Designing a nanobody against ribosomal protein bS6

The target was small ribosomal subunit protein bS6 from Chloroflexota: MLREYELVTIWNPDLGDEGVANAVERLKTSIQARGGEVTDTNVWGRRKLAYFIKKRAEGHYVVMQLKLDAARAAELESQLNINEDVLRHLLVRTDE

The starting nanobody, numbered sequentially along its chain, was: EVQLVESGGGLVQAGGSLRLSCVASGISISGSPMAWYRQPPGNERDWVATIVDDAAGYADSVKGRFTVSRDNAKNTLYLQMNSLEPEDTATYYCWDLTRRIWGQGTLVTVSS

The two are predicted to dock like this:
């Protein structure tokens, strides 16, 4: 059963604009492969962080809205946790 | 007690403006990603805008018309809505992404 999520990701600034775009496309493909749907993607670009994350003062912010099964969302969260280019992520269910 | 309380909704004619407020109590919104969602009558809840630190992003349908901001000293999230259209009619909810808390909503009705 698909649930609704908001996903905030902050990416390694060294990727640059094209690197982030490529990483976002791979992430969308990964969500789709899990039977999910990305309903909105918002790439904010490079921003100063409120505090250092993994020794970085900046990051590339991307926010997505998506639909995904809860078990698949846990797999996605695990995938993001081990990705060295993801400085921070927050995957939050938004339907109740 | 932790809660988010929206206000500022009402009836407005198309082309008009409204400013919504979301006051947090029992928690600080500083440092937390915050969002606005809306639920049109009889429809699913839709994403409107998200603010993370000082950066914000918007759904295509509101981009250029709506602005999300916050005042950490007042512990308040805002949504400035300009050039309102009948399609903007909905109950608007604020959302704290970190704490996973919804507000109770404020109704905005845009008449033609």
């Amino acid at each position: 059963m698909l649930r609704e999520y908001e996903l905030v990701t902050i990416w390694n600034p060294d990727l640059g604009d094209e690197g982030v775009a490529n990483a976002v496309e791979r992430l969308k493909t990964s969500i789709q492969a899990r039977g999910g749907e990305v309903t909105d993607t918002n790439v904010w670009g490079r921003r100063k962080l409120a505090y250092f994350i993994k020794k970085r003062a900046e990051g590339h912010y991307v926010v997505m809205q998506l639909k995904l099964d809860a078990a698949r969302a846990a797999e996605l969260e695990s995938q993001l946790n081990i990705n060295e280019d993801v400085l921070r992520h927050l995957l939050v269910r938004t339907d109740e | 007690e932790v809660q988010l309380v929206e206000s500022g909704g009402g009836l407005v004619q198309a082309g008009g403006s409204l400013r919504l407020s979301c006051v947090a109590s029992g928690i600080s919104i500083s440092g937390s990603p915050m969002a606005w969602y809306r639920q049109p009558p009889g429809n699913e809840r839709d994403w409107v805008a998200t603010i993370v630190d000082d950066a914000a992003g918007y759904a295509d349908s509101v981009k250029g018309r709506f602005t999300v901001s916050r005042d950490n000293a007042k512990n308040t999230l805002y949504l400035q809505m300009n050039s309102l259209e009948p399609e903007d009619t909905a109950t608007y909810y604020c959302w704290d992404l970190t704490r996973r808390i919804w507000g109770q909503g404020t109704l905005v009705t845009v008449s033609s």

All structures and binding changes described here are computed predictions, not laboratory observations.

The first step made Val52→Leu and Gly57→Leu in the binder's CDR2, and predicted affinity declined from that of the starting design. Val52 had packed against the target's Trp44 and Tyr61, while Gly57 grazed its Asn42 and Trp44. The variant had no reliable pose. Crowding was plausible, but neither mutation could be singled out, and both were dropped.

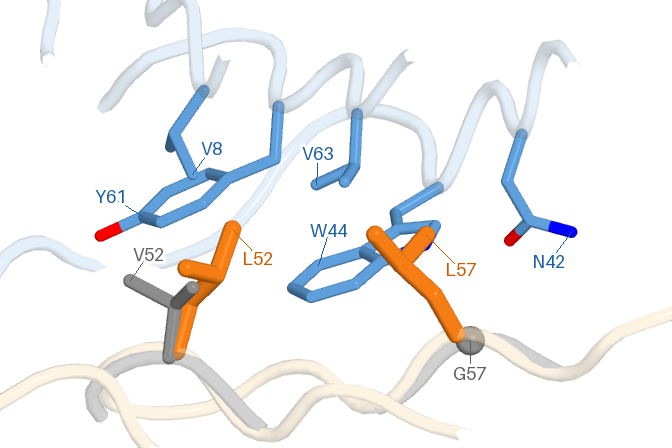
Val52→Leu and Gly57→Leu are overlaid on the earlier pose near target Asn42, Trp44 and Tyr61, with old side chains gray, new ones orange and target residues blue. Each close-up shows one of several predicted models, with close polar atoms joined by dashes; the description keeps to bonds found in a majority of the models.

Val52→Ile alone left predicted binding about as it was. Isoleucine, one carbon larger and similarly branched, kept the contacts with target Trp44 and Tyr61 and also reached Val8. The extra contact brought no clear benefit, so valine stayed.

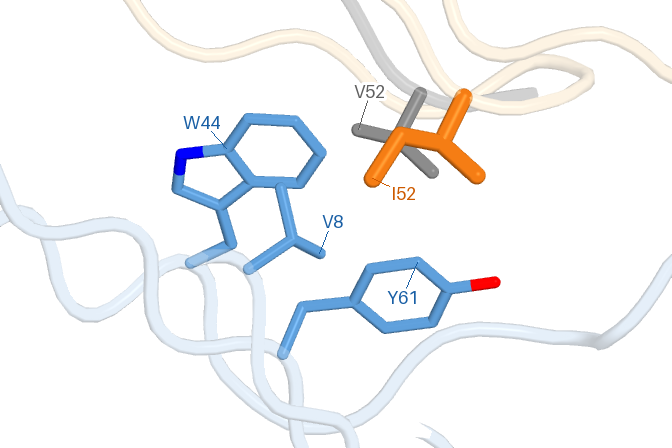
Val52→Ile is shown with target Val8, Trp44 and Tyr61.

With Ala55→His in CDR2, the modelled association improved. Alanine had packed against the target's Trp44 and Arg47. Histidine kept both contacts, added Tyr61 and formed a hydrogen bond to the backbone of target Lys48. A ring that can both pack and hydrogen-bond probably suited this partly aromatic, partly polar patch. This became the best design so far.

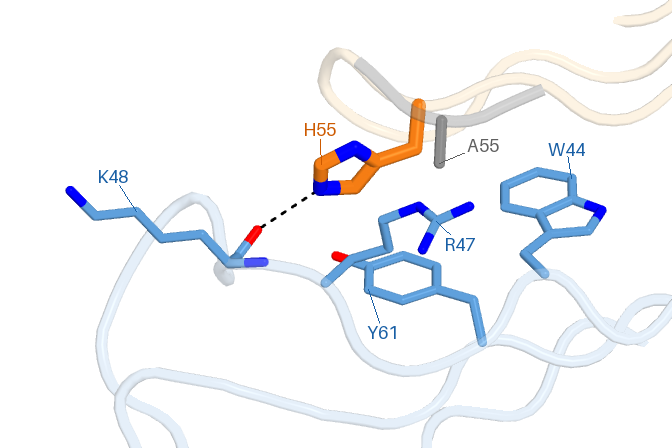
Ala55→His is shown with target Trp44, Arg47, Lys48 and Tyr61.

Pro33→Thr in CDR1 made the nanobody bind better in the prediction, and it was kept. Proline had only brushed the target's Arg88 and Leu90, whereas threonine packed against Leu90, which the binder's Leu97 ceased to do. Threonine's methyl-bearing branch may have fitted that leucine better, or removing proline may have relaxed the loop.

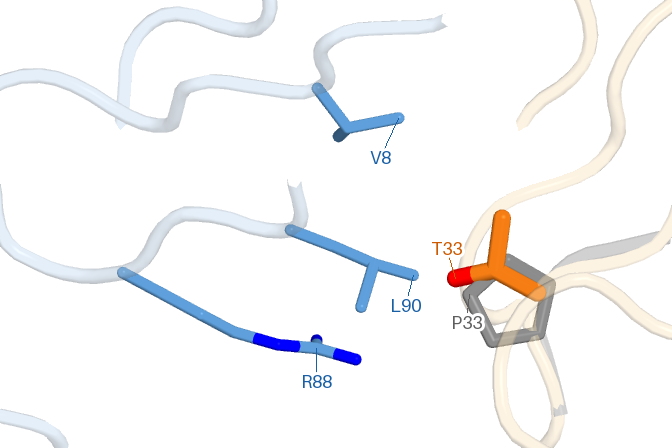
Pro33→Thr is shown with target Val8, Arg88 and Leu90.

When Asp53→Glu and Ala56→Leu were made together in CDR2, predicted binding fell sharply. Asp53 had packed against target Ala50, hydrogen-bonded to Tyr61 and formed a salt bridge with Arg88, while Ala56 scarcely met target Trp44. No dependable pose emerged. Glutamate keeps the charge but may have been too long for those polar partners, although the leucine could also have been responsible. Both were discarded.

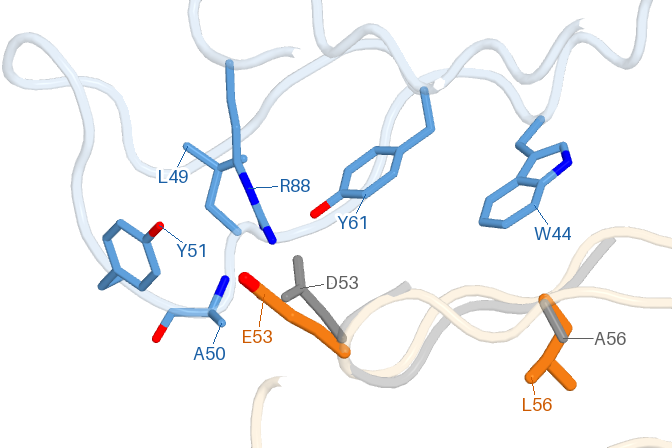
Asp53→Glu and Ala56→Leu are overlaid on the earlier pose near target Trp44, Ala50, Tyr61 and Arg88.

The next step paired Ala56→Phe with Tyr58→Thr in CDR2, and predicted affinity improved over the best design so far. Phe56 only skimmed target Trp44, as alanine had, and Thr58 kept the backbone hydrogen bond to target Asn42, which needs no particular side chain. These contacts did not explain the gain, and neither mutation could be credited alone. Both were carried forward.

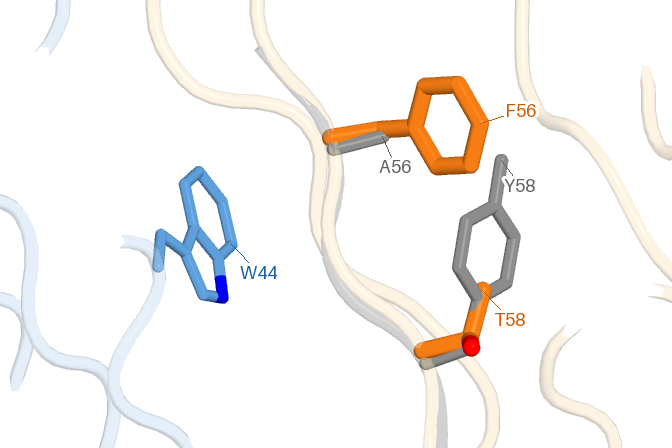
Ala56→Phe and Tyr58→Thr are shown with target Trp44.

Val52→Ile, tried again on this newer design, weakened predicted binding. Valine by now reached the target's Val8 as well as Trp44 and Tyr61, so isoleucine added no partner. Its extra carbon may have become surplus bulk, and valine was retained. A mutation that was neutral in one background can be costly in another.

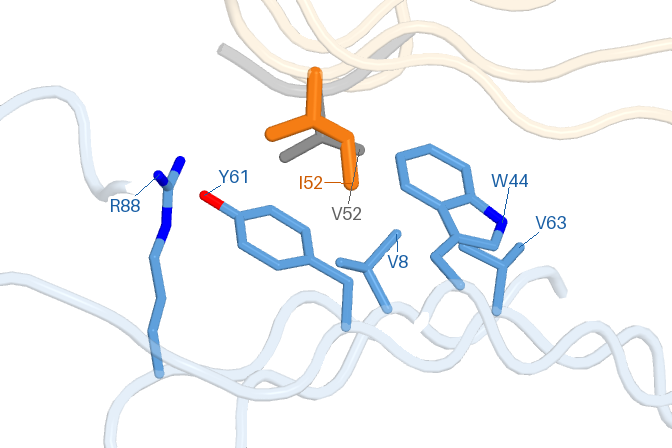
Val52→Ile is shown with target Val8, Trp44, Tyr61, Val63 and Arg88.

With Gly57→Phe, the modelled association deteriorated greatly. Where glycine had made only glancing contact, phenylalanine packed against target Asn42, Trp44, Tyr61 and Val63. However, the binder's Val52 and His55 both lost their packing on Trp44. The ring apparently won its contacts by displacing useful neighbours, and it was rejected.

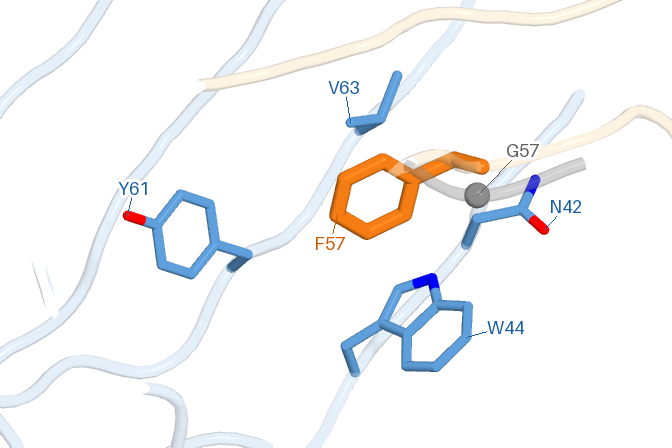
Gly57→Phe is shown with target Asn42, Trp44, Tyr61 and Val63.

Combining Val52→Ile with Phe56→Leu made the nanobody bind far worse in the prediction. Both positions kept their contacts, but the interface shifted elsewhere. The binder's Tyr37 and Thr50 gained packing on target Glu6 and Trp44, respectively, while Thr33 lost target Leu90 and Asp53 lost its salt bridge to Arg88. Isoleucine alone had cost less, so the leucine probably contributed, though it was not tested by itself. Neither was kept.

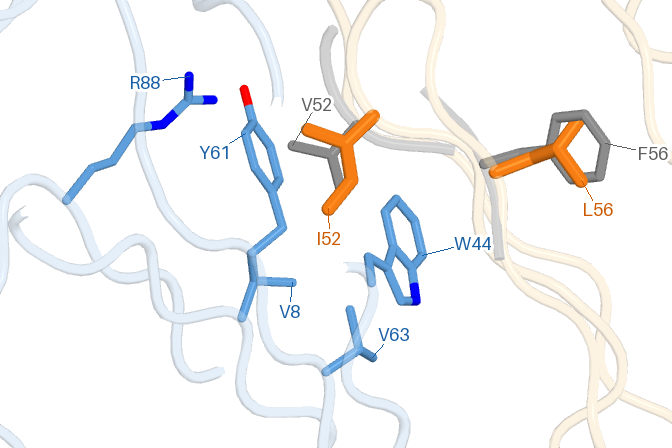
Val52→Ile and Phe56→Leu are shown with target Val8, Trp44, Tyr61 and Arg88.

On making Asp53→Tyr, predicted binding went down steeply. Tyrosine still packed against target Ala50 but lost the hydrogen bond to Tyr61 and the salt bridge to Arg88. The binder's Val52 also left target Val8, although its Thr50 gained Trp44. Aspartate stayed, and this result, with the earlier glutamate variant, suggested that a short acidic side chain suited the site.

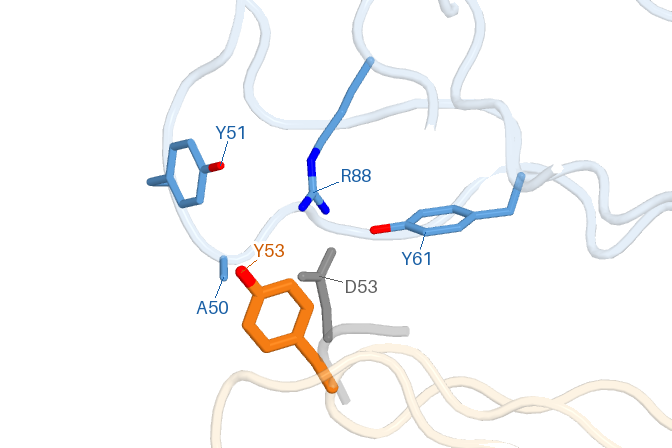
Asp53→Tyr is shown with target Ala50, Tyr51, Tyr61 and Arg88.

For His55→Gly, predicted affinity declined far below that of the best design so far. Glycine made only marginal contact with target Trp44 and Arg47, giving up histidine's packing and its hydrogen bond to the Lys48 backbone. Since alanine had also been inferior here, the ring's contacts probably mattered. Histidine was retained.

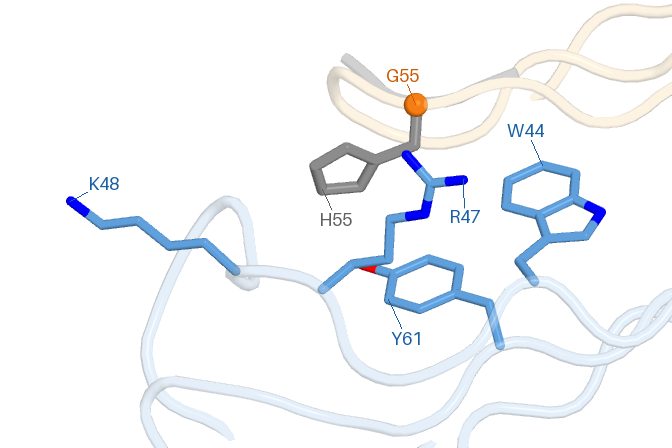
His55→Gly is shown with target Trp44, Arg47, Lys48 and Tyr61.

Gly57→Ala greatly weakened predicted binding. The new methyl group packed against target Trp44, which glycine had merely grazed, while the binder's Trp95 lost contact with target Thr94. Every variant that put a side chain at position 57 had fared worse, suggesting either too little room or a backbone shape that favors glycine. Glycine stayed.

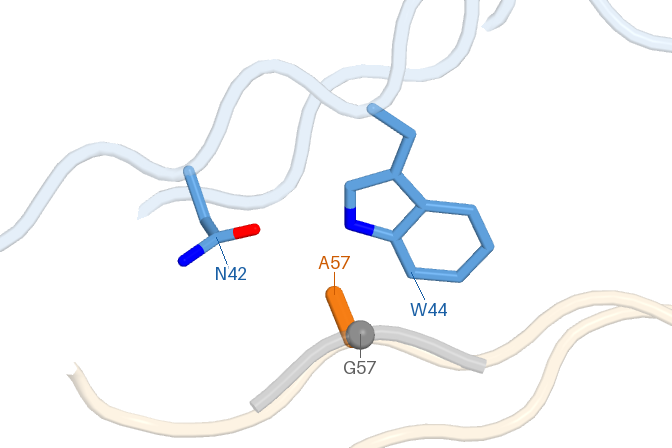
Gly57→Ala is shown with target Asn42 and Trp44.

With Thr50→Ile in CDR2, the modelled association deteriorated severely, and the mutation was dropped. Threonine had both packed against the target's Glu6 and hydrogen-bonded to it, whereas the variant could not be placed with confidence. Isoleucine has no hydroxyl, so it may have left that carboxylate facing a larger, nonpolar group.

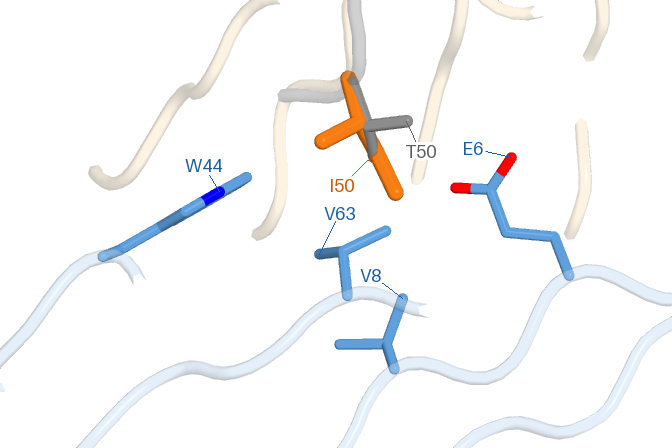
Thr50→Ile is overlaid on the earlier pose near target Glu6, Val8, Trp44 and Val63.

Trp95→Ser in CDR3 made the nanobody bind better in the prediction. Tryptophan had packed against target Val92, Arg93 and Thr94, and serine made no lasting contact at all. Yet the binder's Tyr37 gained a hydrogen bond to target Gln65, Leu97 packed against target Val92, and Arg100 hydrogen-bonded to the backbone of target Leu91. Removing the bulky ring seems to have let these residues settle closer. This became the best design so far.

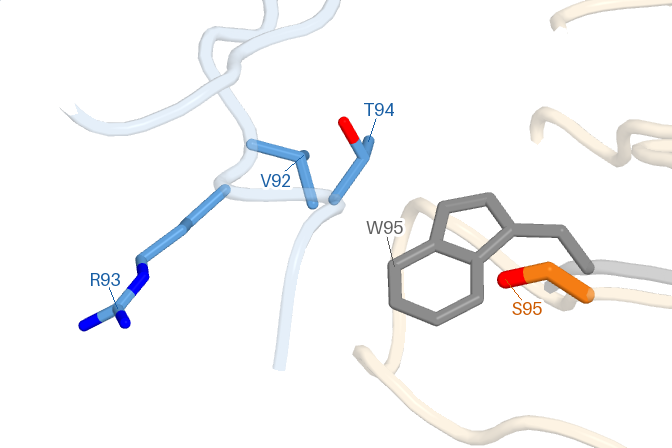
Trp95→Ser is shown with target Val92, Arg93 and Thr94.

When Val52→Tyr was made, predicted binding dropped a long way. Valine had nestled among the target's Val8, Trp44 and Tyr61, but the tyrosine variant had no credible pose. As no larger residue had helped here, the space probably suited only a small hydrophobic group. Valine remained.

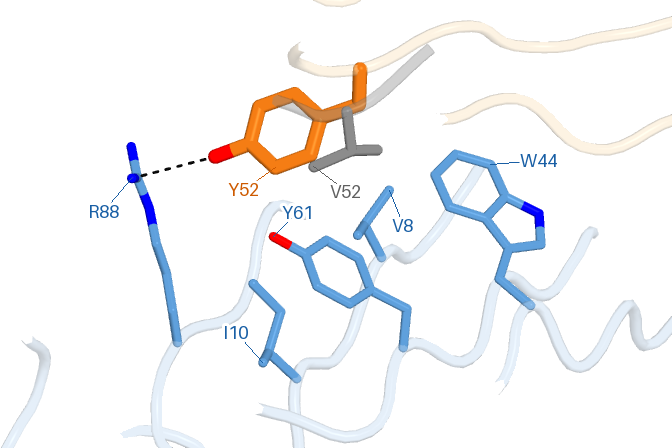
Val52→Tyr is overlaid on the earlier pose near target Val8, Ile10, Trp44, Tyr61 and Arg88.

For Thr98→Phe in CDR3, predicted affinity declined steeply from the best design so far. Threonine had only lightly touched target Leu90, and the variant gave no trustworthy pose. The ring may have clashed or reshaped the loop, but the contacts could not settle this. The mutation was discarded.

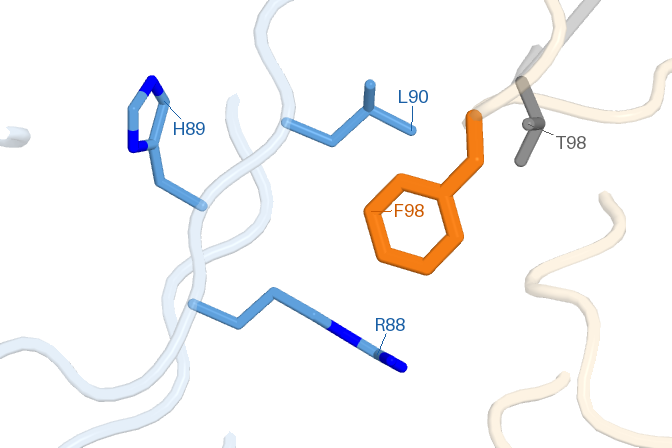
Thr98→Phe is overlaid on the earlier pose near target Arg88, His89 and Leu90.

The best design overall carried Pro33→Thr, Ala55→His, Ala56→Phe, Tyr58→Thr and Trp95→Ser. It was predicted to bind far better than the starting design, with a confidently modelled interface.

Its sequence was: EVQLVESGGGLVQAGGSLRLSCVASGISISGSTMAWYRQPPGNERDWVATIVDDHFGTADSVKGRFTVSRDNAKNTLYLQMNSLEPEDTATYYCSDLTRRIWGQGTLVTVSS

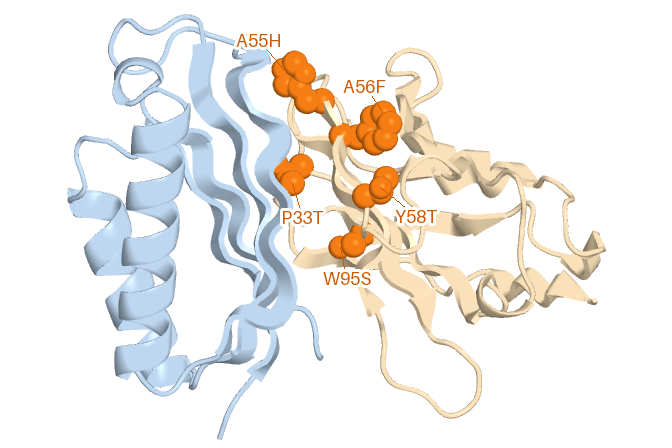
The final complex is shown with the target pale blue, the binder pale orange and the side chains that differ from the start as orange spheres.

On this largely strand-built face of bS6, the predictions favored a closely fitted CDR2. That meant a small hydrophobic valine at binder position 52 against target Val8, Trp44 and Tyr61, a histidine at 55 to pack and reach the target's Lys48 backbone, and glycine at 57. The target's charges were best met by short polar side chains, with the Thr50 hydroxyl on Glu6 and the Asp53 carboxylate on Arg88 and Tyr61. Phe56 and Thr58 were favored as a pair.

Beyond CDR2, the predictions favored threonine at 33 against target Leu90, and a small serine at 95, which apparently let the binder's Leu97 and Arg100 engage target Val92 and Leu91. The framework's Tyr37 hydrogen-bonded to target Glu6 and Gln65, its Trp47 packed on target Asp40, Asn42 and Gln65, and its Trp102 on target Thr94, although none of these was varied. The changes to avoid, by these predictions, were extra bulk at binder positions 52 or 98, any side chain at 57, and loss of the polar groups at 50, 53 or 55.